# An antibody Fv against a YlxR domain-containing protein from Actinomycetes

Target sequence: MAGPTRTCVGCRSRVPASDLLRFVAVGSEGDLRLQPDPSRRLPGRGAHLHPDPACFAQAERRRAFGRALRLTGVADTGLLAEHIRAVSVPRGTTDDGAVSAPSMSSKVGRPR

Starting Fv, numbered sequentially along each chain: VH: QVQLVQSGAEVKKPGASVKVSCKVSGYSISTKGVHWVRQAPGKGLEWMGGFNPFFEKTIYAQKFQGRVTMTEDTSTDTAYMELSSLRSEDTAVYYCATPKSPTGITSDFDPWGRGTLVTVSS VL: QSALTQPPSASGSPGQSVTISCTGTSSDIGRYDFVSWYQQHPGKAPKLMIYEVDERPSGVPDRFSGSKSGNTASLTVSGLQAEDEADYYCSSYDYRIYGTVFGTGTKVTVL

Structure prediction before any mutation:
């Protein structure tokens, strides 16, 4: 009846693994990065996270990524953030509304 | 230290628009952006929206979609909130506020502007 | 979105403690540690007193403390002083809207 469960490293909720994004550390000391594993096929120790910005932010602030993956150094979270951004859909507040604009003007100077 | 300086009080008629400014000093507005919160007289705080650096987009509360536009001018470090089609129930103090966290998670605003009273009356 | 629920008022005598509840759902308070408390004196902007459930910004005295259990956060003001008479609002991140939801507010009276 119930499938396997995993703990989100952000909110610490225990939920069906199908609700979570698996990720692994790849690379070597000095060049570690967090690699999303949506197909759950990558080898190595994995950890799991709700694919939403709040759980990502909570995991970063609590330094949960290193603990969950038992890392000895800091990993680049950029690929994980990019994946979460791509699959996240704000609920009825921005991009889905034909009558809504994100801003009247986005000035040059934003990092990207 | 960070300061948010807002434009002065405004009186508007129903159907008009208002544009409130919020000048940021002590950091570049491009790093965290601002959020806008309003408070009708004798009422509670109501989040209107703000720039979310994680999405690189402005997120508007559903209640205000279609009527509000929030922009930034990085050359002057000034944020703007424009609310159109004003009604009497839009009478409120409008605050700008800075999220403490750079991640776009918005529960922890510090500091706040002093507020801009917008009065909508015939 | 629905506001977080707070009692409309609370009171205490100088030196006593007051605890204010803030009840939300599993989509906000029950999911994350992004819970804040604001103090607002009449005519003034809100001031951040607690963030991340129980953290105090620099300059906030340690008689202000926060906690959370399930879908309910709490603010405790111990050693109550006259200047603590104010309105208090909780807030939480809500992942359904990618934004902030505020509590209904509590007026604290110092007797």
């Amino acid at each position: 009846m119930a499938g396997p469960t995993r703990t989100c490293v952000g909110c610490r909720s225990r939920v069906p693994a199908s609700d979570l994004l698996r990720f692994v550390a790849v690379g070597s000391e000095g060049d570690l990065r967090l690699q999303p594993d949506p197909s759950r096929r990558l080898p190595g120790r994995g950890a799991h996270l709700h694919p939403d910005p709040a759980c990502f932010a909570q995991a970063e602030r609590r330094r949960a990524f290193g603990r969950a993956l038992r890392l000895t150094g800091v990993a680049d979270t950029g690929l994980l953030a990019e994946h979460i951004r791509a699959v996240s859909v704000p609920r009825g507040t921005t991009d889905d509304g034909a009558v809504s604009a994100p801003s009247m003007s986005s000035k040059v100077g934003r990092p990207r | 230290q960070v300061q948010l300086v807002q434009s002065g009080a405004e009186v508007k008629k129903p159907g008009a628009s208002v544009k409130v400014s919020c000048k940021v000093s002590g950091y570049s507005i491009s790093t965290k952006g601002v959020h806008w919160v309003r408070q009708a007289p004798g009422k509670g705080l109501e989040w209107m929206g703000g720039f979310n650096p994680f999405f690189e987009k402005t997120i508007y509360a559903q209640k205000f979609q279609g009527r509000v536009t929030m922009t930034e001018d990085t050359s002057t470090d000034t944020a703007y909130m424009e609310l159109s089609s004003l009604r009497s129930e839009d009478t409120a103090v409008y605050y700008c506020a800075t999220p403490k966290s750079p991640t776009g998670i918005t529960s922890d605003f510090d500091p706040w502007g002093r507020g801009t009273l917008v009065t909508v009356s015939s | 979105q629905s506001a977080l629920t707070q009692p409309p008022s609370a009171s205490g005598s100088p030196g006593q403690s007051v605890t204010i509840s803030c009840t939300g759902t599993s989509s906000d308070i029950g999911r994350y540690d992004f819970v804040s408390w604001y103090q607002q004196h009449p005519g003034k902007a809100p001031k951040l007193m607690i963030y991340e459930v129980d953290e105090r910004p620099s300059g906030v005295p340690d008689r202000f403390s926060g906690s959370k259990s399930g879908n309910t956060a709490s603010l405790t003001v111990s050693g109550l002083q006259a200047e603590d008479e104010a309105d208090y609002y909780c807030s939480s991140y809500d992942y359904r809207i990618y934004g902030t939801v505020f509590g209904t507010g509590t007026k604290v009276t110092v007797l």

All structures and effects on binding described here were computed rather than measured.

## The CDR3 loops and their neighbors

The first design swapped a residue in CDR-H3, heavy-chain I105F, and its predicted affinity improved greatly over the starting Fv. Ile105 had rested against the target's helical residues Ala54 and Ala57, whereas Phe105 met Pro53 and Ala54. Proline and alanine offer a shallow, nonpolar surface, which a broad ring probably covered better than a branched side chain. The Fv also moved: light-chain Arg31 reached target His50, while contacts with target Arg110 and Ile84 were lost. This design became the template, the best so far and the base for further swaps.

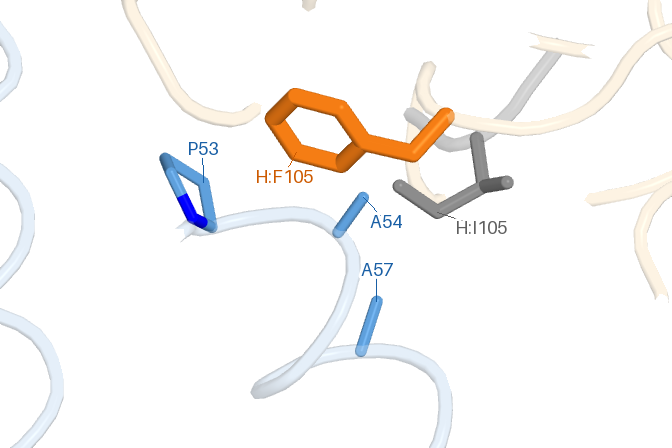
Heavy-chain I105F, with the old side chain in gray, the new one in orange, and target Pro53, Ala54 and Ala57 in blue. These views use one predicted model apiece and draw its polar contacts as dashes; the description keeps to bonds found in a majority of the models.

Against the target, the light-chain I97L form was predicted to perform on a par with the template. Neither isomer at this CDR-L3 position made lasting contact with the target. A change in the Fv's placement gave light-chain Arg31 a backbone hydrogen bond with target Gln58, to no evident benefit, and the template was kept.

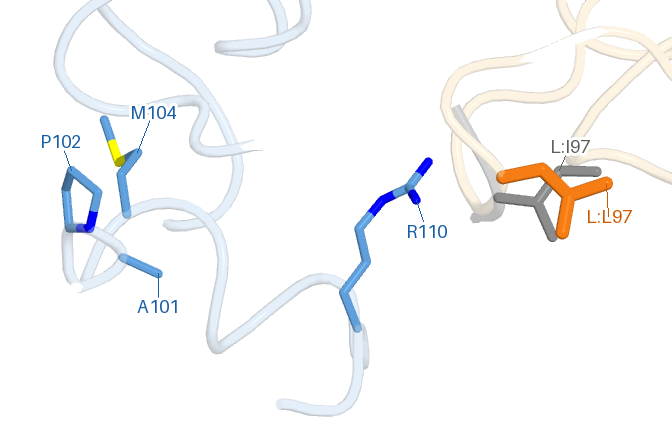
Light-chain I97L with target Ala101, Pro102, Met104 and Arg110.

The heavy-chain I59Y/light-chain R31L variant seemingly had a far lower affinity than the template, according to the prediction. Heavy-chain Ile59, in CDR-H2, had only grazed target Pro90, Ser100 and Ala101. Light-chain Arg31, in CDR-L1, had lain against target Cys11 and His50 and formed a salt bridge with Asp52. The variant could not be placed reliably on the target. Leucine cannot make that salt bridge, but the bulkier tyrosine may also have interfered. Both swaps were dropped.

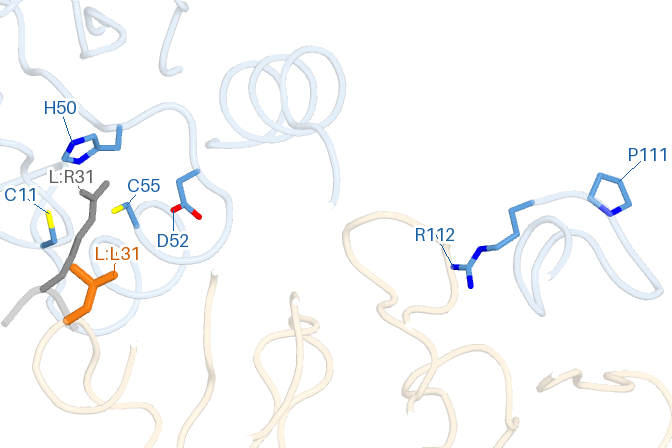
Light-chain R31L with target residues including Cys11, His50, Asp52 and Cys55.

Heavy-chain T106E/light-chain Y98E left the Fv a stronger predicted binder than the template. In CDR-H3, Thr106 had made no consistent contact, and Glu106 just brushed target Arg61. In CDR-L3, Tyr98 had touched target Pro90 and Pro102, and Glu98 kept only Pro90 as the Fv repositioned. Added negative charge may suit this arginine-rich target, but neither glutamate formed a salt bridge, and neither could be credited alone. Both were carried into the new template.

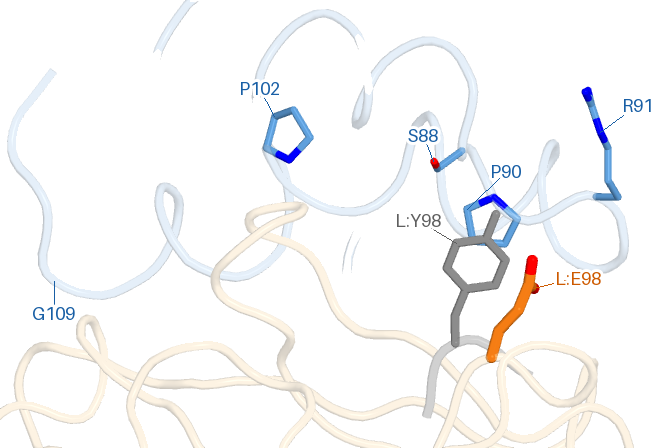
Light-chain Y98E with target residues including Ser88, Pro90, Arg91 and Pro102.

Heavy-chain E106Q, which replaced the acid with an amide of similar size, left predicted binding as it was. Gln106 skimmed target Arg61 just as Glu106 had, suggesting that the charge at this position mattered little. The template retained Glu106.

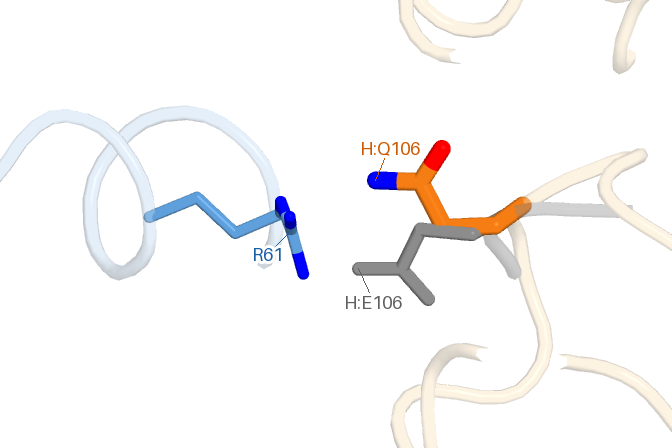
Heavy-chain E106Q with target Arg61.

## The surface around target Asp52 and Ala54

Heavy-chain F105K/light-chain R31N yielded an Fv predicted to grip the target far less firmly than the template. In the template, heavy-chain Phe105 spanned target Pro53, Ala54 and Ala57, and light-chain Arg31 still met Cys11, His50 and Asp52. No trustworthy arrangement emerged for the variant. Lysine would bring charge to a nonpolar patch, and the short, neutral asparagine could not replace the salt bridge, so either could have been responsible. Neither was kept.

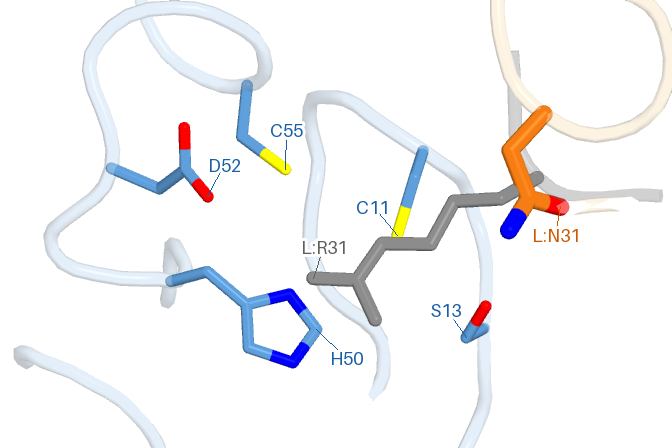
Light-chain R31N with target Cys11, Ser13, His50, Asp52 and Cys55.

With light-chain Y32I, in CDR-L1, computed affinity diminished sharply versus the template. Tyr32 had hydrogen-bonded to target Asp52 while nestling against that residue, Ala54 and Cys55. Ile32, with neither ring nor hydroxyl, touched only Ala54 and Gln58. The Fv settled differently, and heavy-chain Phe54 and Phe55 lost interactions with target Arg85. New contacts, including a salt bridge from heavy-chain Glu56 to that arginine, apparently did not compensate, and the swap was discarded.

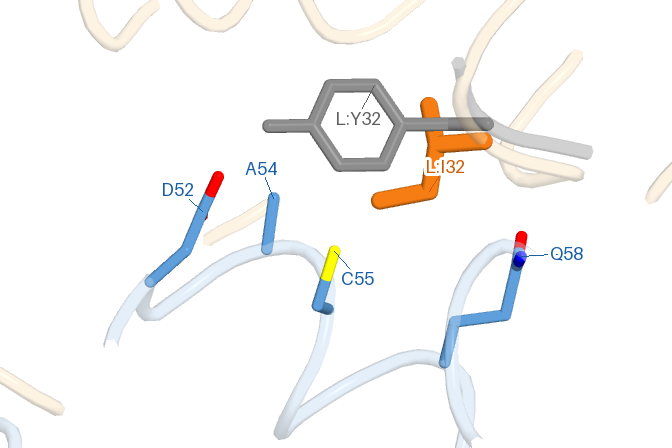
Light-chain Y32I with target Asp52, Ala54, Cys55 and Gln58.

The light-chain Y32R form was also expected to perform far worse than the template. Arginine could in principle pair with target Asp52, but the modelled complex was too uncertain to assign contacts. The site likely needed tyrosine's flat ring against Ala54 and Cys55 as well as a hydrogen-bond donor. Tyr32 stayed.

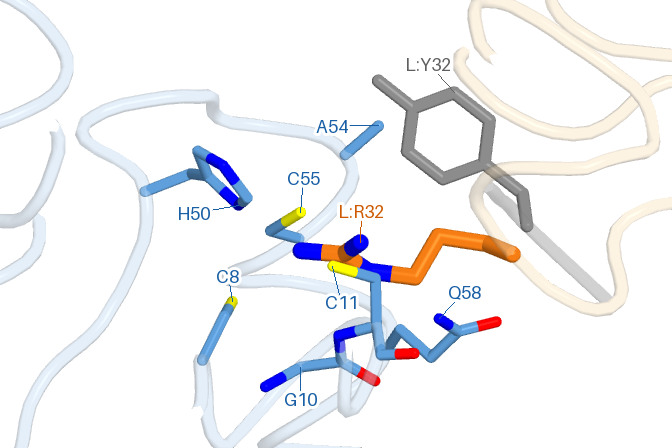
Light-chain Y32R, laid onto the template's pose, with target residues including Cys11, His50, Ala54, Cys55 and Gln58.

## CDR-H2 and the helix bearing target Arg85

The heavy-chain F55N/K57L variant had a lower predicted affinity than the template. Phe55 had covered target Pro53, Arg85, Ser88 and Pro90, whereas Asn55 made only glancing contact with Arg85. Lys57 had brushed target Ala98, and Leu57 instead met Val108. As the Fv moved, the heavy chain picked up target Arg110, and light-chain Tyr32 no longer pressed against Asp52. Losing the ring was a plausible cause, though the swaps were not separated. The template stood.

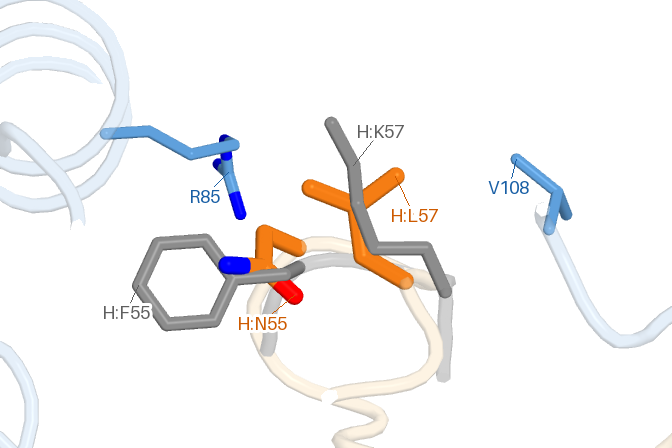
Heavy-chain F55N/K57L, with the old binder laid onto the new pose, alongside target Arg85 and Val108.

Heavy-chain F54V left the Fv a much weaker binder in the prediction. Phe54 had bridged two target helices, touching Pro53 and Phe56 on one and Ala81, Ile84 and Arg85 on the other, with a backbone hydrogen bond to Arg85. Val54 hardly reached Pro53 and Arg85, and was probably too small to fill this largely hydrophobic site. In the altered complex, heavy-chain Phe55 also lost target Arg85, and light-chain Tyr32 loosened against Asp52. Phe54 was kept.

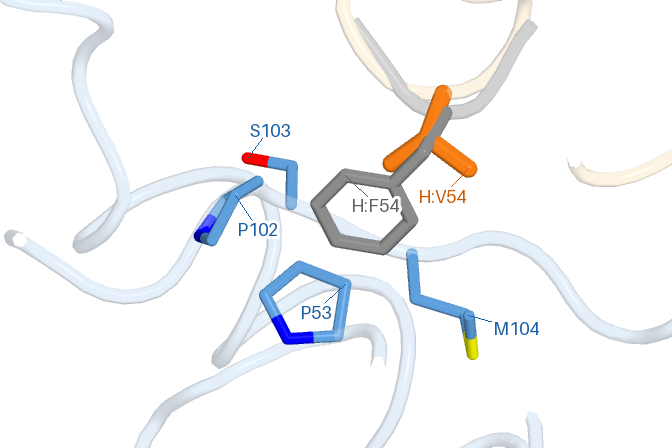
Heavy-chain F54V, with the old binder laid onto the new pose, alongside target Pro53, Pro102, Ser103 and Met104.

## The light-chain loops

Shortening an acid in CDR-L3, light-chain E98D, left computed binding unchanged. Asp98 preserved the contact with target Pro90 and added a hydrogen bond to the backbone of Arg91 and a salt bridge with Arg110. Heavy-chain Tyr60 also reached target Thr93 as the Fv adjusted. Polar contacts with loops and chain ends often add little, because they compete with water and restrict motion, and that may have applied here. The template kept Glu98.

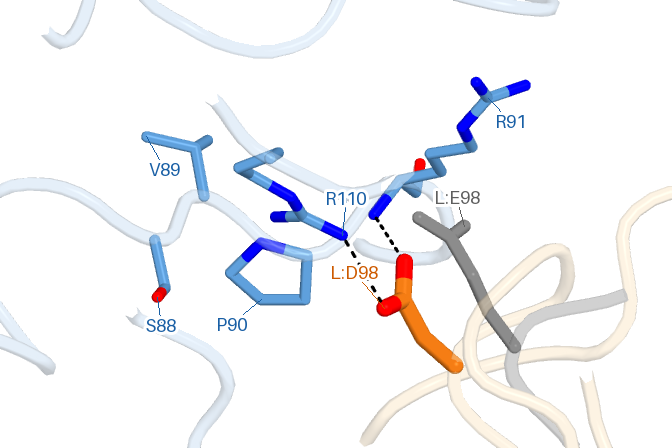
Light-chain E98D with target Ser88, Val89, Pro90, Arg91 and Arg110.

Light-chain Y32F/F34S, both in CDR-L1, yielded an Fv whose modelled grip was far less firm than the template's. Phe32 still lay against target Ala54 and Cys55 but, lacking the hydroxyl, lost Asp52. Phe34 had contacted target Ala54 and Gln58, while the small Ser34 held on to nothing. The Fv shifted, and light-chain Arg31 gained a hydrogen bond to target His50. The decline could have come from the missing hydroxyl, the missing ring or both, and neither swap was adopted.

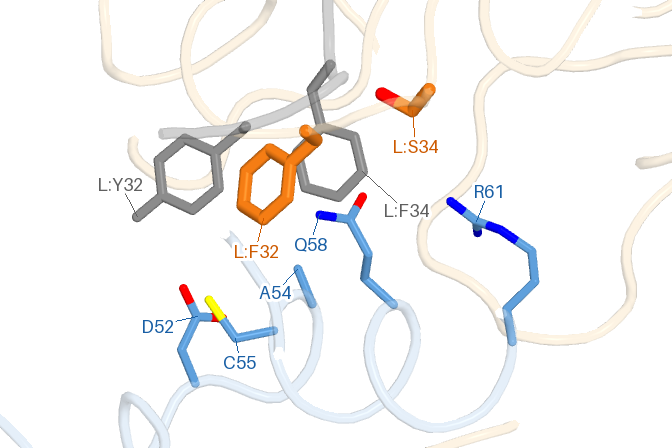
Light-chain Y32F/F34S with target Asp52, Ala54, Cys55, Gln58 and Arg61.

## The heavy-chain loops

With heavy-chain T58I, in CDR-H2, predicted affinity was retained from the template. Thr58 had no regular partner on the target, and Ile58 only grazed Thr93 after some repositioning. The added hydrophobic surface presumably found little to cover, and the template was unchanged.

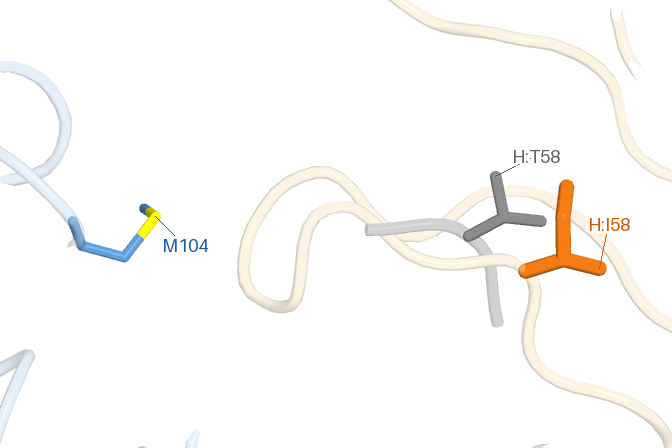
Heavy-chain T58I with target Met104.

Against the target, the heavy-chain F105P form was predicted to perform far worse than the template. Pro105 kept target Ala54 and Ala57 but missed Pro53, as the original isoleucine had, which supported the idea that reaching Pro53 mattered. Proline may also have bent CDR-H3, and as the Fv moved, heavy-chain Phe55 lost target Arg85. Phe105 was retained.

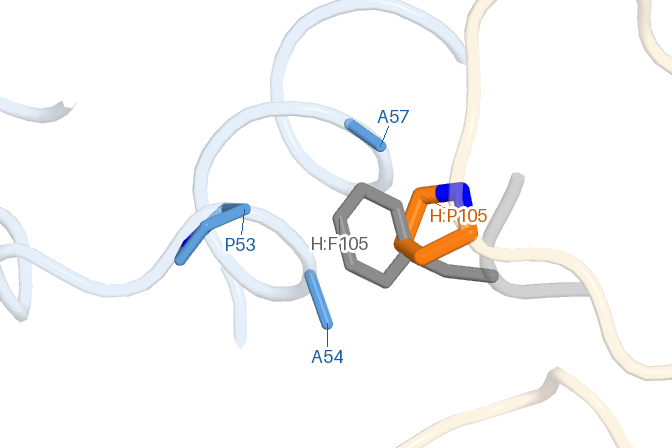
Heavy-chain F105P, with the old binder laid onto the new pose, alongside target Pro53, Ala54 and Ala57.

## What the target wants from a binder

The best design overall carried heavy-chain I105F/T106E and light-chain Y98E. It had a confidently modelled interface and was predicted to bind far better than the starting Fv.

Final sequence: VH: QVQLVQSGAEVKKPGASVKVSCKVSGYSISTKGVHWVRQAPGKGLEWMGGFNPFFEKTIYAQKFQGRVTMTEDTSTDTAYMELSSLRSEDTAVYYCATPKSPTGFESDFDPWGRGTLVTVSS VL: QSALTQPPSASGSPGQSVTISCTGTSSDIGRYDFVSWYQQHPGKAPKLMIYEVDERPSGVPDRFSGSKSGNTASLTVSGLQAEDEADYYCSSYDYRIEGTVFGTGTKVTVL

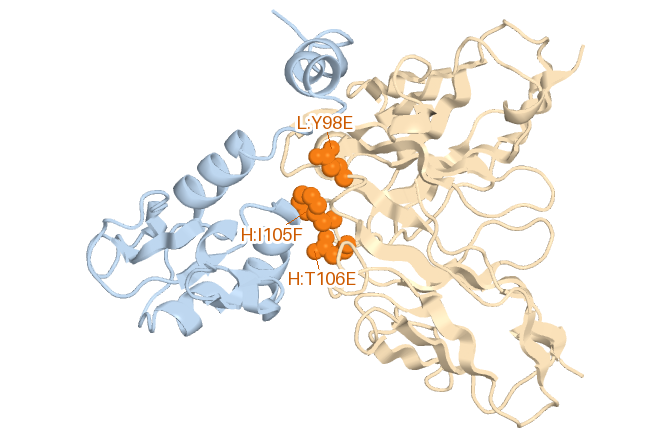
The final complex, with the target in pale blue, the Fv in pale orange, and side chains that differ from the start as orange spheres.

The predictions favored aromatic rings around the target helix that begins at Pro53. The clearest cases were heavy-chain Phe105 over Pro53, Ala54 and Ala57, heavy-chain Phe54 between that helix and the one bearing Arg85, and light-chain Tyr32 with its hydrogen bond to Asp52. Heavy-chain Phe55 and light-chain Phe34 and Arg31 also appeared worth keeping, although each was changed only alongside another residue. Light-chain Asp33 and Glu52 formed salt bridges with target Arg62 and Arg61, respectively, but were never varied.

The edges were more tolerant, accepting Glu or Gln at heavy-chain 106, Thr or Ile at heavy-chain 58, Ile or Leu at light-chain 97, and either acid at light-chain 98. The predictions argued against replacing the central rings with smaller or charged side chains, and against counting on new contacts with the target's C-terminal stretch to make up the loss.